# A two-helix minibinder against a Bacillota GNAT family acetyltransferase

A phenylalanine on a loop rich in charged residues is the most distinctive feature of this site on a GNAT family acetyltransferase from Bacillota. The site also takes in a helix bearing a leucine and an alanine, and the arginine-containing loop that follows that helix. The binder is a 63-residue miniprotein that meets this surface with two helices.

Target sequence: MNLILLRPAIEHKEMIVDMMLEWSASRERIVPAAIRFHDYLDYDAYLEHFHFEIEGPLPEGKVRSTTFFAYDVDRKRMVGAINIRHELNAELLHSGGHIGDGIRPSERNKGYATQMIGLALDFCRERGIRSVLMTCDASNKASARTIQKNGGIFHSDFINEIDVLEERYWIELV

Starting binder sequence: HLTPGERADNARIAKALTALLEDLAEDLAEARSLGVPEDSGEFQEAFKLYEKQAARLEAIKAA

All structures and binding outcomes described here come from computation, and none is measured. Each mutant adds a single binder mutation to the best design so far and is compared with that design.

## The loop around target Phe37 and Asp39

K52R in the binder, compared with the starting design, produces about equivalent predicted binding. Binder Lys52, on helix 2, lies against target Asp39 and forms salt bridges with target Asp39 and Asp42. Arginine keeps the positive charge and the interactions with Asp39 but gives up the bridge to Asp42. Either basic residue appears to suit this acidic patch, and lysine is retained.

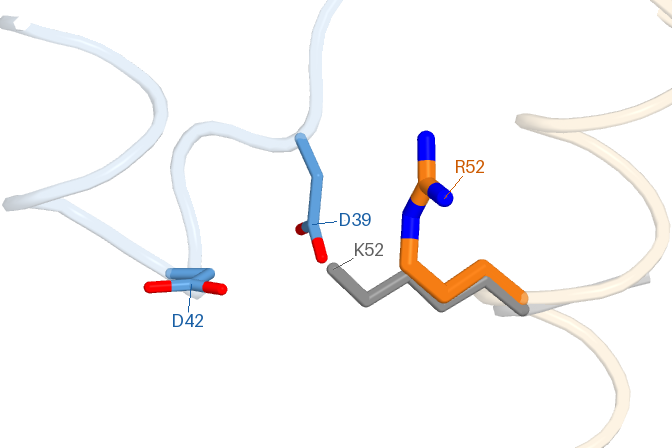
Binder mutation K52R is shown with the old side chain in gray, the new one in orange, and target Asp39 and Asp42 in blue. Throughout, dashed lines are the polar contacts of just the one model drawn; the text counts only contacts that most of the models share.

With L24F present, the binder's hold on the target is expected to stay much the same. Binder Leu24, on helix 1, rests against target Phe37, whereas phenylalanine at this position makes no persistent contact with the target. No aromatic pairing results, and the leucine contact seems to be dispensable in this setting. The mutation is not carried forward.

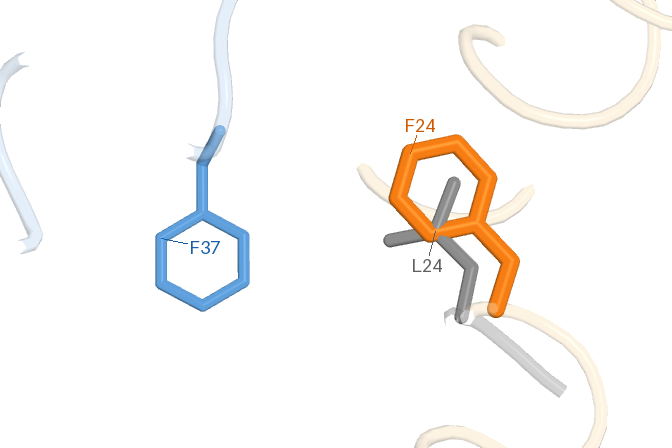
Binder mutation L24F is shown with target Phe37.

The I13T mutant, modelled in complex with the target, is seemingly a far weaker binder. Binder Ile13, on helix 1, makes a hydrophobic contact with target Leu21. The threonine mutant cannot be placed reliably on the target, so its contacts are unknown. A smaller, more polar side chain plausibly covers the leucine less well, and threonine is also a poorer helix former. Isoleucine stays.

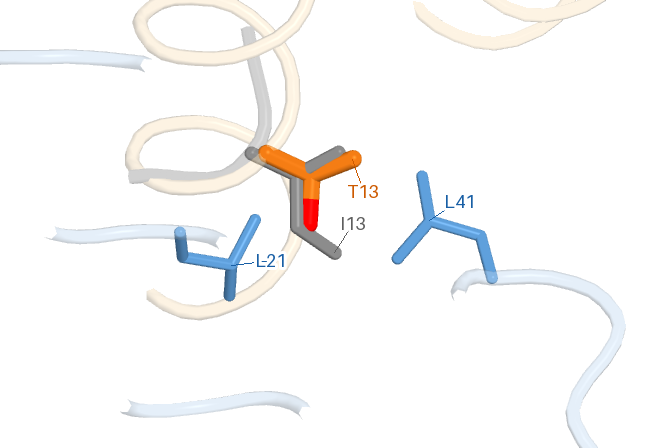
Binder mutation I13T is shown with target Leu21 and Leu41.

## Binder helix 1 along target Leu21 to Arg27

The predicted outcome of A16M is a large loss of binding. Binder Ala16, about one helical turn beyond Ile13, also sits against target Leu21, and the methionine mutant has no dependable bound arrangement. Alanine lets two helices approach closely, so a likely explanation is that a long side chain has no room here even when it is hydrophobic. Alanine is kept.

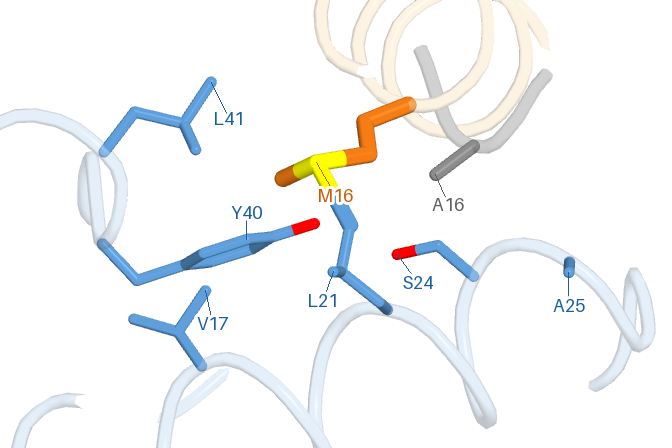
Binder mutation A16M is shown with target Val17, Leu21, Ser24, Ala25, Tyr40 and Leu41.

With E22Y, computed binding deteriorates sharply relative to the best design so far. Binder Glu22 lies alongside target Arg27 and forms a salt bridge with it, while the tyrosine mutant yields no trustworthy model of the complex. The mutation both removes a negative charge and introduces a bulky ring, and this mutant alone cannot separate those effects. It is set aside.

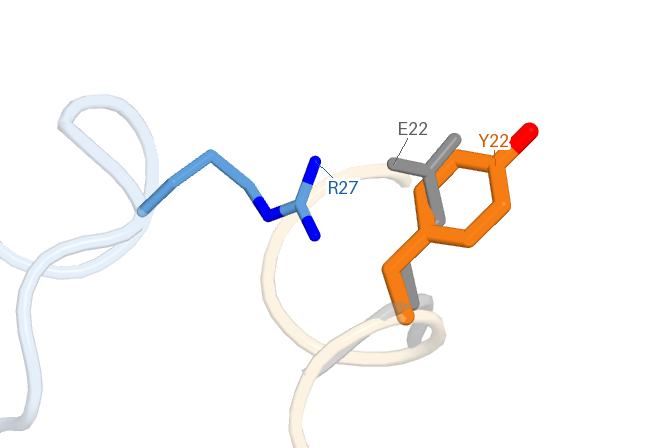
Binder mutation E22Y is shown with target Arg27.

The D9M mutant is predicted to bind more strongly. Binder Asp9, early in helix 1, has no lasting contact with the target. Methionine just grazes target Leu21, and binder Lys15 gains a contact with target Ala25. These additions are modest and may not be the whole explanation: methionine also favors a helix more than aspartate does, and it removes a negative charge from the approach to a target helix that carries acidic residues. D9M is carried forward in the new best design so far.

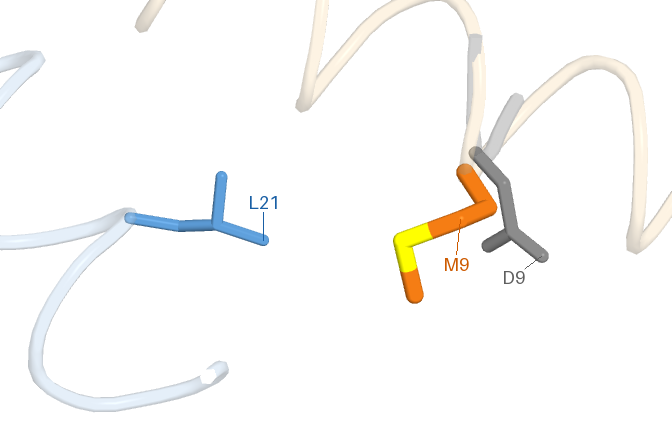
Binder mutation D9M is shown with target Leu21.

A19P, compared with the design carrying D9M, produces roughly equivalent modelled binding. Proline meets target Ala25 and Arg27, just as binder Ala19 does, but contacts shift elsewhere along helix 1. Binder Ile13 moves from target Leu21 to Leu41, binder Ala16 gains target Ala25, and binder Glu30 gains target Ile162. Meanwhile, binder Lys15 leaves target Ala25 and binder Leu17 leaves target Leu41. Proline usually disturbs a helix, yet here the gains and losses may balance. Alanine is retained.

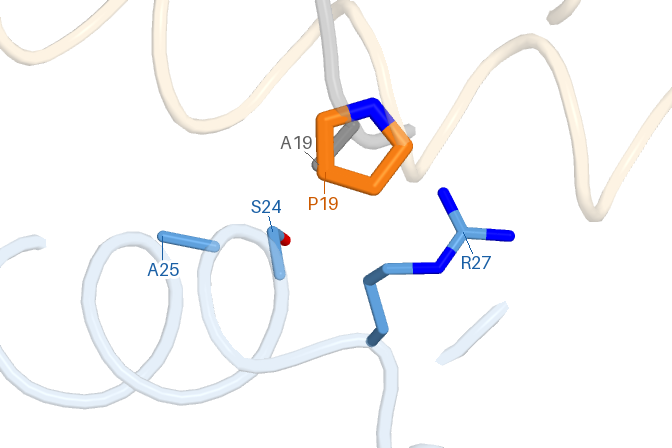
Binder mutation A19P is shown with target Ser24, Ala25 and Arg27.

## The contact faces of both binder helices

When L49F is present, the binder's hold on the target is expected to loosen. In the best design so far, binder Leu49 on helix 2 lies against target Phe37 and Asp39. Phenylalanine keeps these partners and also reaches target His38, so the contacts do not explain the decline. A rigid, flat ring may simply fit the loop less comfortably than leucine, which is kept.

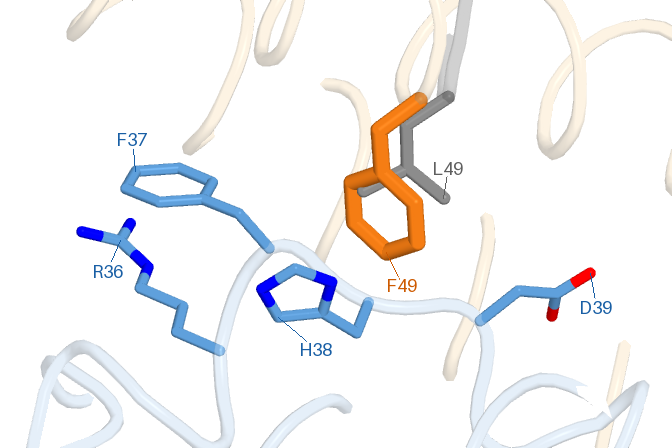
Binder mutation L49F is shown with target Arg36, Phe37, His38 and Asp39.

Modelled with the target, the R12N mutant appears to be a much weaker binder. Binder Arg12, on helix 1, forms a salt bridge with target Asp18, donates a hydrogen bond to its backbone, and lies against both that residue and target Leu21. Asparagine retains only a glancing contact with Leu21. Arginine's length and charge seem to anchor this end of the helix, despite the like charge of target Arg104 nearby. The arginine remains.

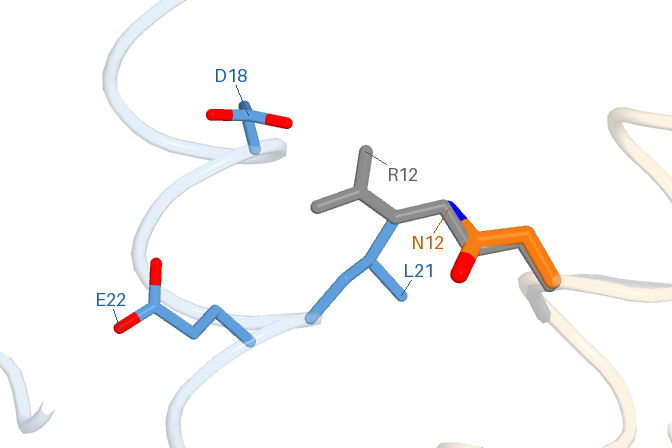
Binder mutation R12N is shown with target Asp18, Leu21 and Glu22.

The computed outcome of A19L is a loss of binding. Leucine keeps the contact that binder Ala19 makes with target Ala25 but loses that with target Arg27. The salt bridges from binder Asp23 and Glu26 to Arg27 also disappear, as does the contact of binder Leu17 with target Leu41. In exchange, binder Ala16 meets target Ser24, binder Glu30 meets target Ile162, and binder Asp27 pairs with target Arg29. The branched side chain may unsettle the interactions around target Arg27 more than these gains can offset. A19L is not adopted.

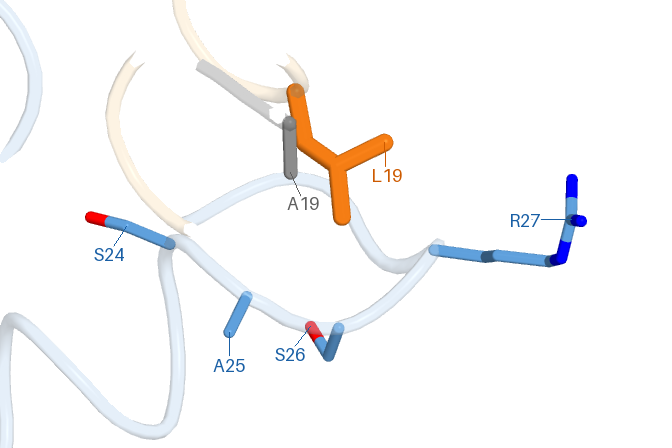
Binder mutation A19L is shown with target Ser24, Ala25, Ser26 and Arg27.

With A16R, predicted binding falls far below that of the best design so far. Whereas binder Ala16 fits against target Leu21, the arginine mutant cannot be positioned with confidence. Methionine and arginine differ greatly in polarity but share a long side chain and a similar outcome, which points to limited space as the common cause. Alanine again stays.

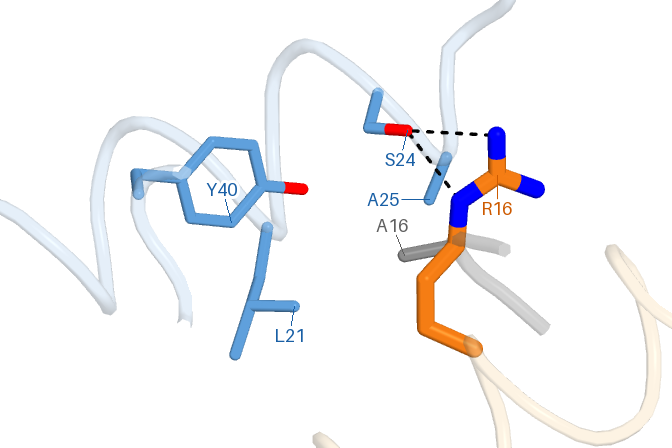
Binder mutation A16R is shown with target Leu21, Ser24, Ala25 and Tyr40.

The L49K mutant is predicted to bind less strongly. The contacts of binder Leu49 with target Phe37 and Asp39 shrink to a light touch on Phe37, and the new lysine forms no salt bridge with the acidic loop. Binder Lys52 also loses its packing against target Asp39 and its bridge to target Asp42, although binder Glu22 gains packing against target Arg27. Together with L49F, this suggests a preference for a medium-sized aliphatic side chain, and leucine is retained.

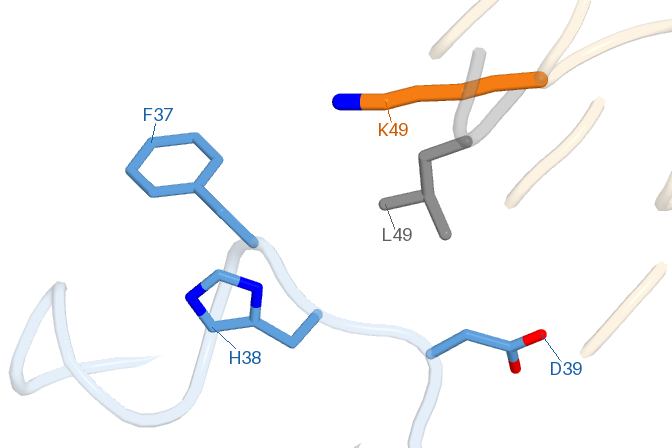
Binder mutation L49K is shown with target Phe37, His38 and Asp39.

A19M, set against the best design so far, produces about the same computed binding. Methionine preserves the contacts of binder Ala19 with target Ala25 and Arg27. Size alone therefore does not seem to govern this position: alanine, proline and methionine all keep the Arg27 contact and fare alike, while leucine loses it and fares worse. The best design so far is unchanged.

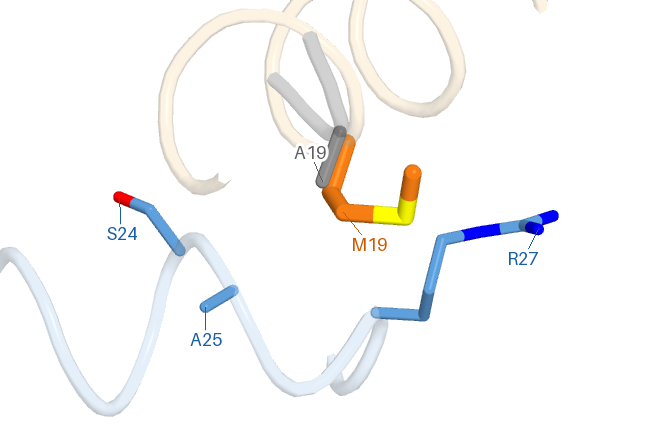
Binder mutation A19M is shown with target Ser24, Ala25 and Arg27.

## Polar positions facing the target loops

With R56N in place, the binder's grip on the target is expected to hold. Binder Arg56, on helix 2, forms a salt bridge with target Asp39 and rests on target Leu41. Asparagine replaces the bridge with a hydrogen bond and keeps the leucine contact. Elsewhere, binder Lys15 leaves target Ala25, binder Asp27 loses its bridge to target Arg36, and binder Gln53 loses its hydrogen bond to target Asp39, all at little apparent cost. A positive charge seems not to be essential at position 56, but arginine is kept.

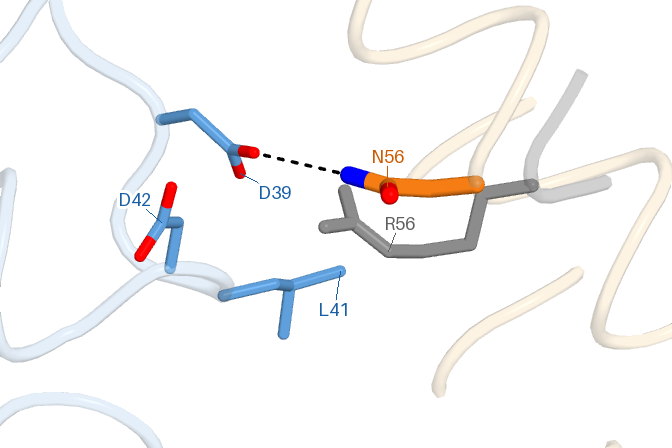
Binder mutation R56N is shown with target Asp39, Leu41 and Asp42.

The E45Q mutant, modelled in the complex, is seemingly a stronger binder. Binder Glu45, on helix 2, makes no consistent target contact, whereas glutamine forms hydrogen bonds with the backbone of target Phe37 and with target His38. The side chains are nearly the same size, but an amide can donate hydrogen bonds and a carboxylate cannot. That ability, perhaps with reduced repulsion from the loop's aspartates, could account for the gain. E45Q joins D9M in the best design so far.

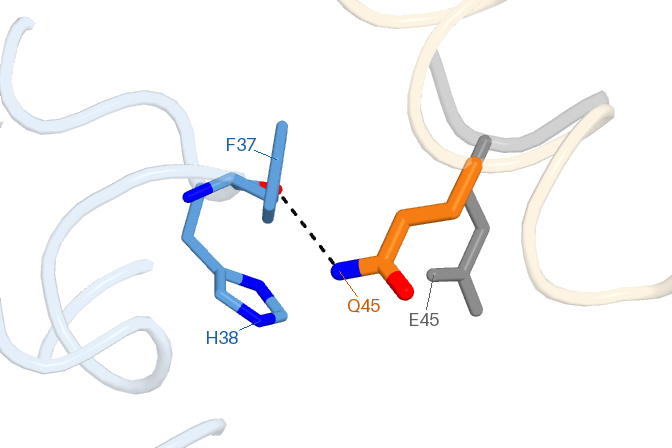
Binder mutation E45Q is shown with target Phe37 and His38.

The predicted outcome of E22A is no real change in binding. The salt bridge from binder Glu22 to target Arg27 gives way to a marginal contact, and binder Gln45 gains packing against target Phe37. Since the charge can be removed here, the large decline with E22Y more likely reflects the tyrosine than the missing bridge, although the mutants have different backgrounds. Glutamate is retained.

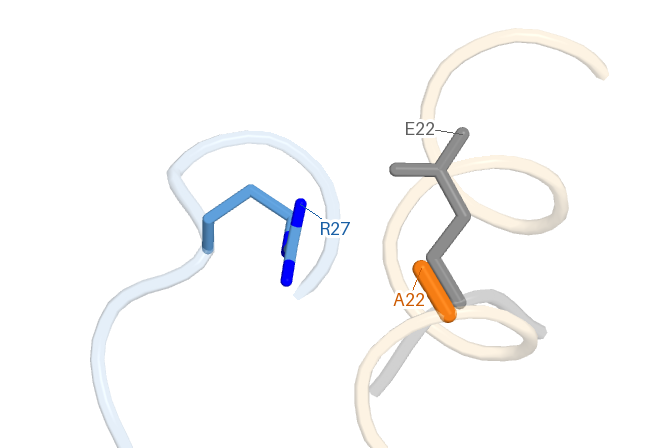
Binder mutation E22A is shown with target Arg27.

With R56K, modelled binding deteriorates greatly versus the best design so far. Like binder Arg56, lysine bridges to target Asp39 and lies against target Leu41, so the contacts offer no explanation. Neutral asparagine is tolerated here in the background without E45Q, which suggests that charge is a poor guide to this position. Arginine stays.

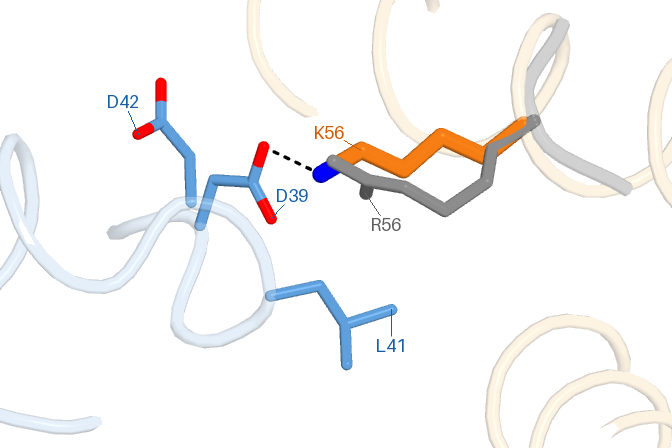
Binder mutation R56K is shown with target Asp39, Leu41 and Asp42.

The D23V mutant is expected to bind more strongly. Binder Asp23, on helix 1, lies against target Arg27 and forms a salt bridge with it. Valine gives up the bridge but fits along target Arg27, Glu28 and Arg29. Binder Asp27 and Glu30 gain salt bridges to target Arg29 and binder Ala46 meets target Phe37, while binder Gln45 loses its hydrogen bond to target His38. A compact nonpolar side chain may let the loop settle against the helix, leaving neighboring acidic residues to pair with its arginines. D23V is carried forward.

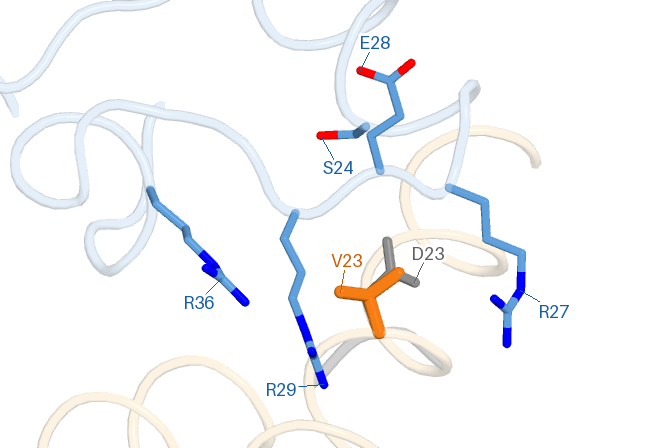
Binder mutation D23V is shown with target Ser24, Arg27, Glu28, Arg29 and Arg36.

## The whole interface

The best design overall carries D9M, D23V and E45Q. Its predicted binding is far better than that of the starting design, and its interface is modelled with confidence.

Final binder sequence: HLTPGERAMNARIAKALTALLEVLAEDLAEARSLGVPEDSGEFQQAFKLYEKQAARLEAIKAA

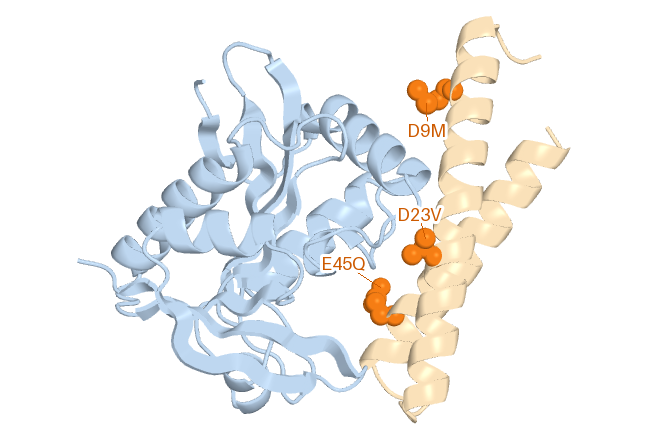
The whole final complex is shown with the target in pale blue, the binder in pale orange, and the side chains that differ from the start as orange spheres.

Around target Asp18 and Leu21, the predictions favor arginine at binder position 12, hydrophobic isoleucine at 13 and small alanine at 16, with methionine preferred to aspartate at 9. Along the target loop from Arg27 to Arg29, they favor valine over aspartate at binder position 23, with acidic binder residues 27 and 30 pairing with target Arg29. Binder position 19 accepts alanine, proline or methionine, each of which stays in contact with target Arg27.

On the target loop around Phe37, the predictions favor a neutral amide at binder position 45 and leucine at 49. Facing target Asp39, binder position 52 accepts lysine or arginine, and position 56 accepts arginine or asparagine.

The binder changes most strongly disfavored in the predictions are asparagine at 12, threonine at 13, long side chains at 16, tyrosine at 22 and lysine at 56. Leucine at 19 and phenylalanine or lysine at 49 carry smaller but clear predicted costs.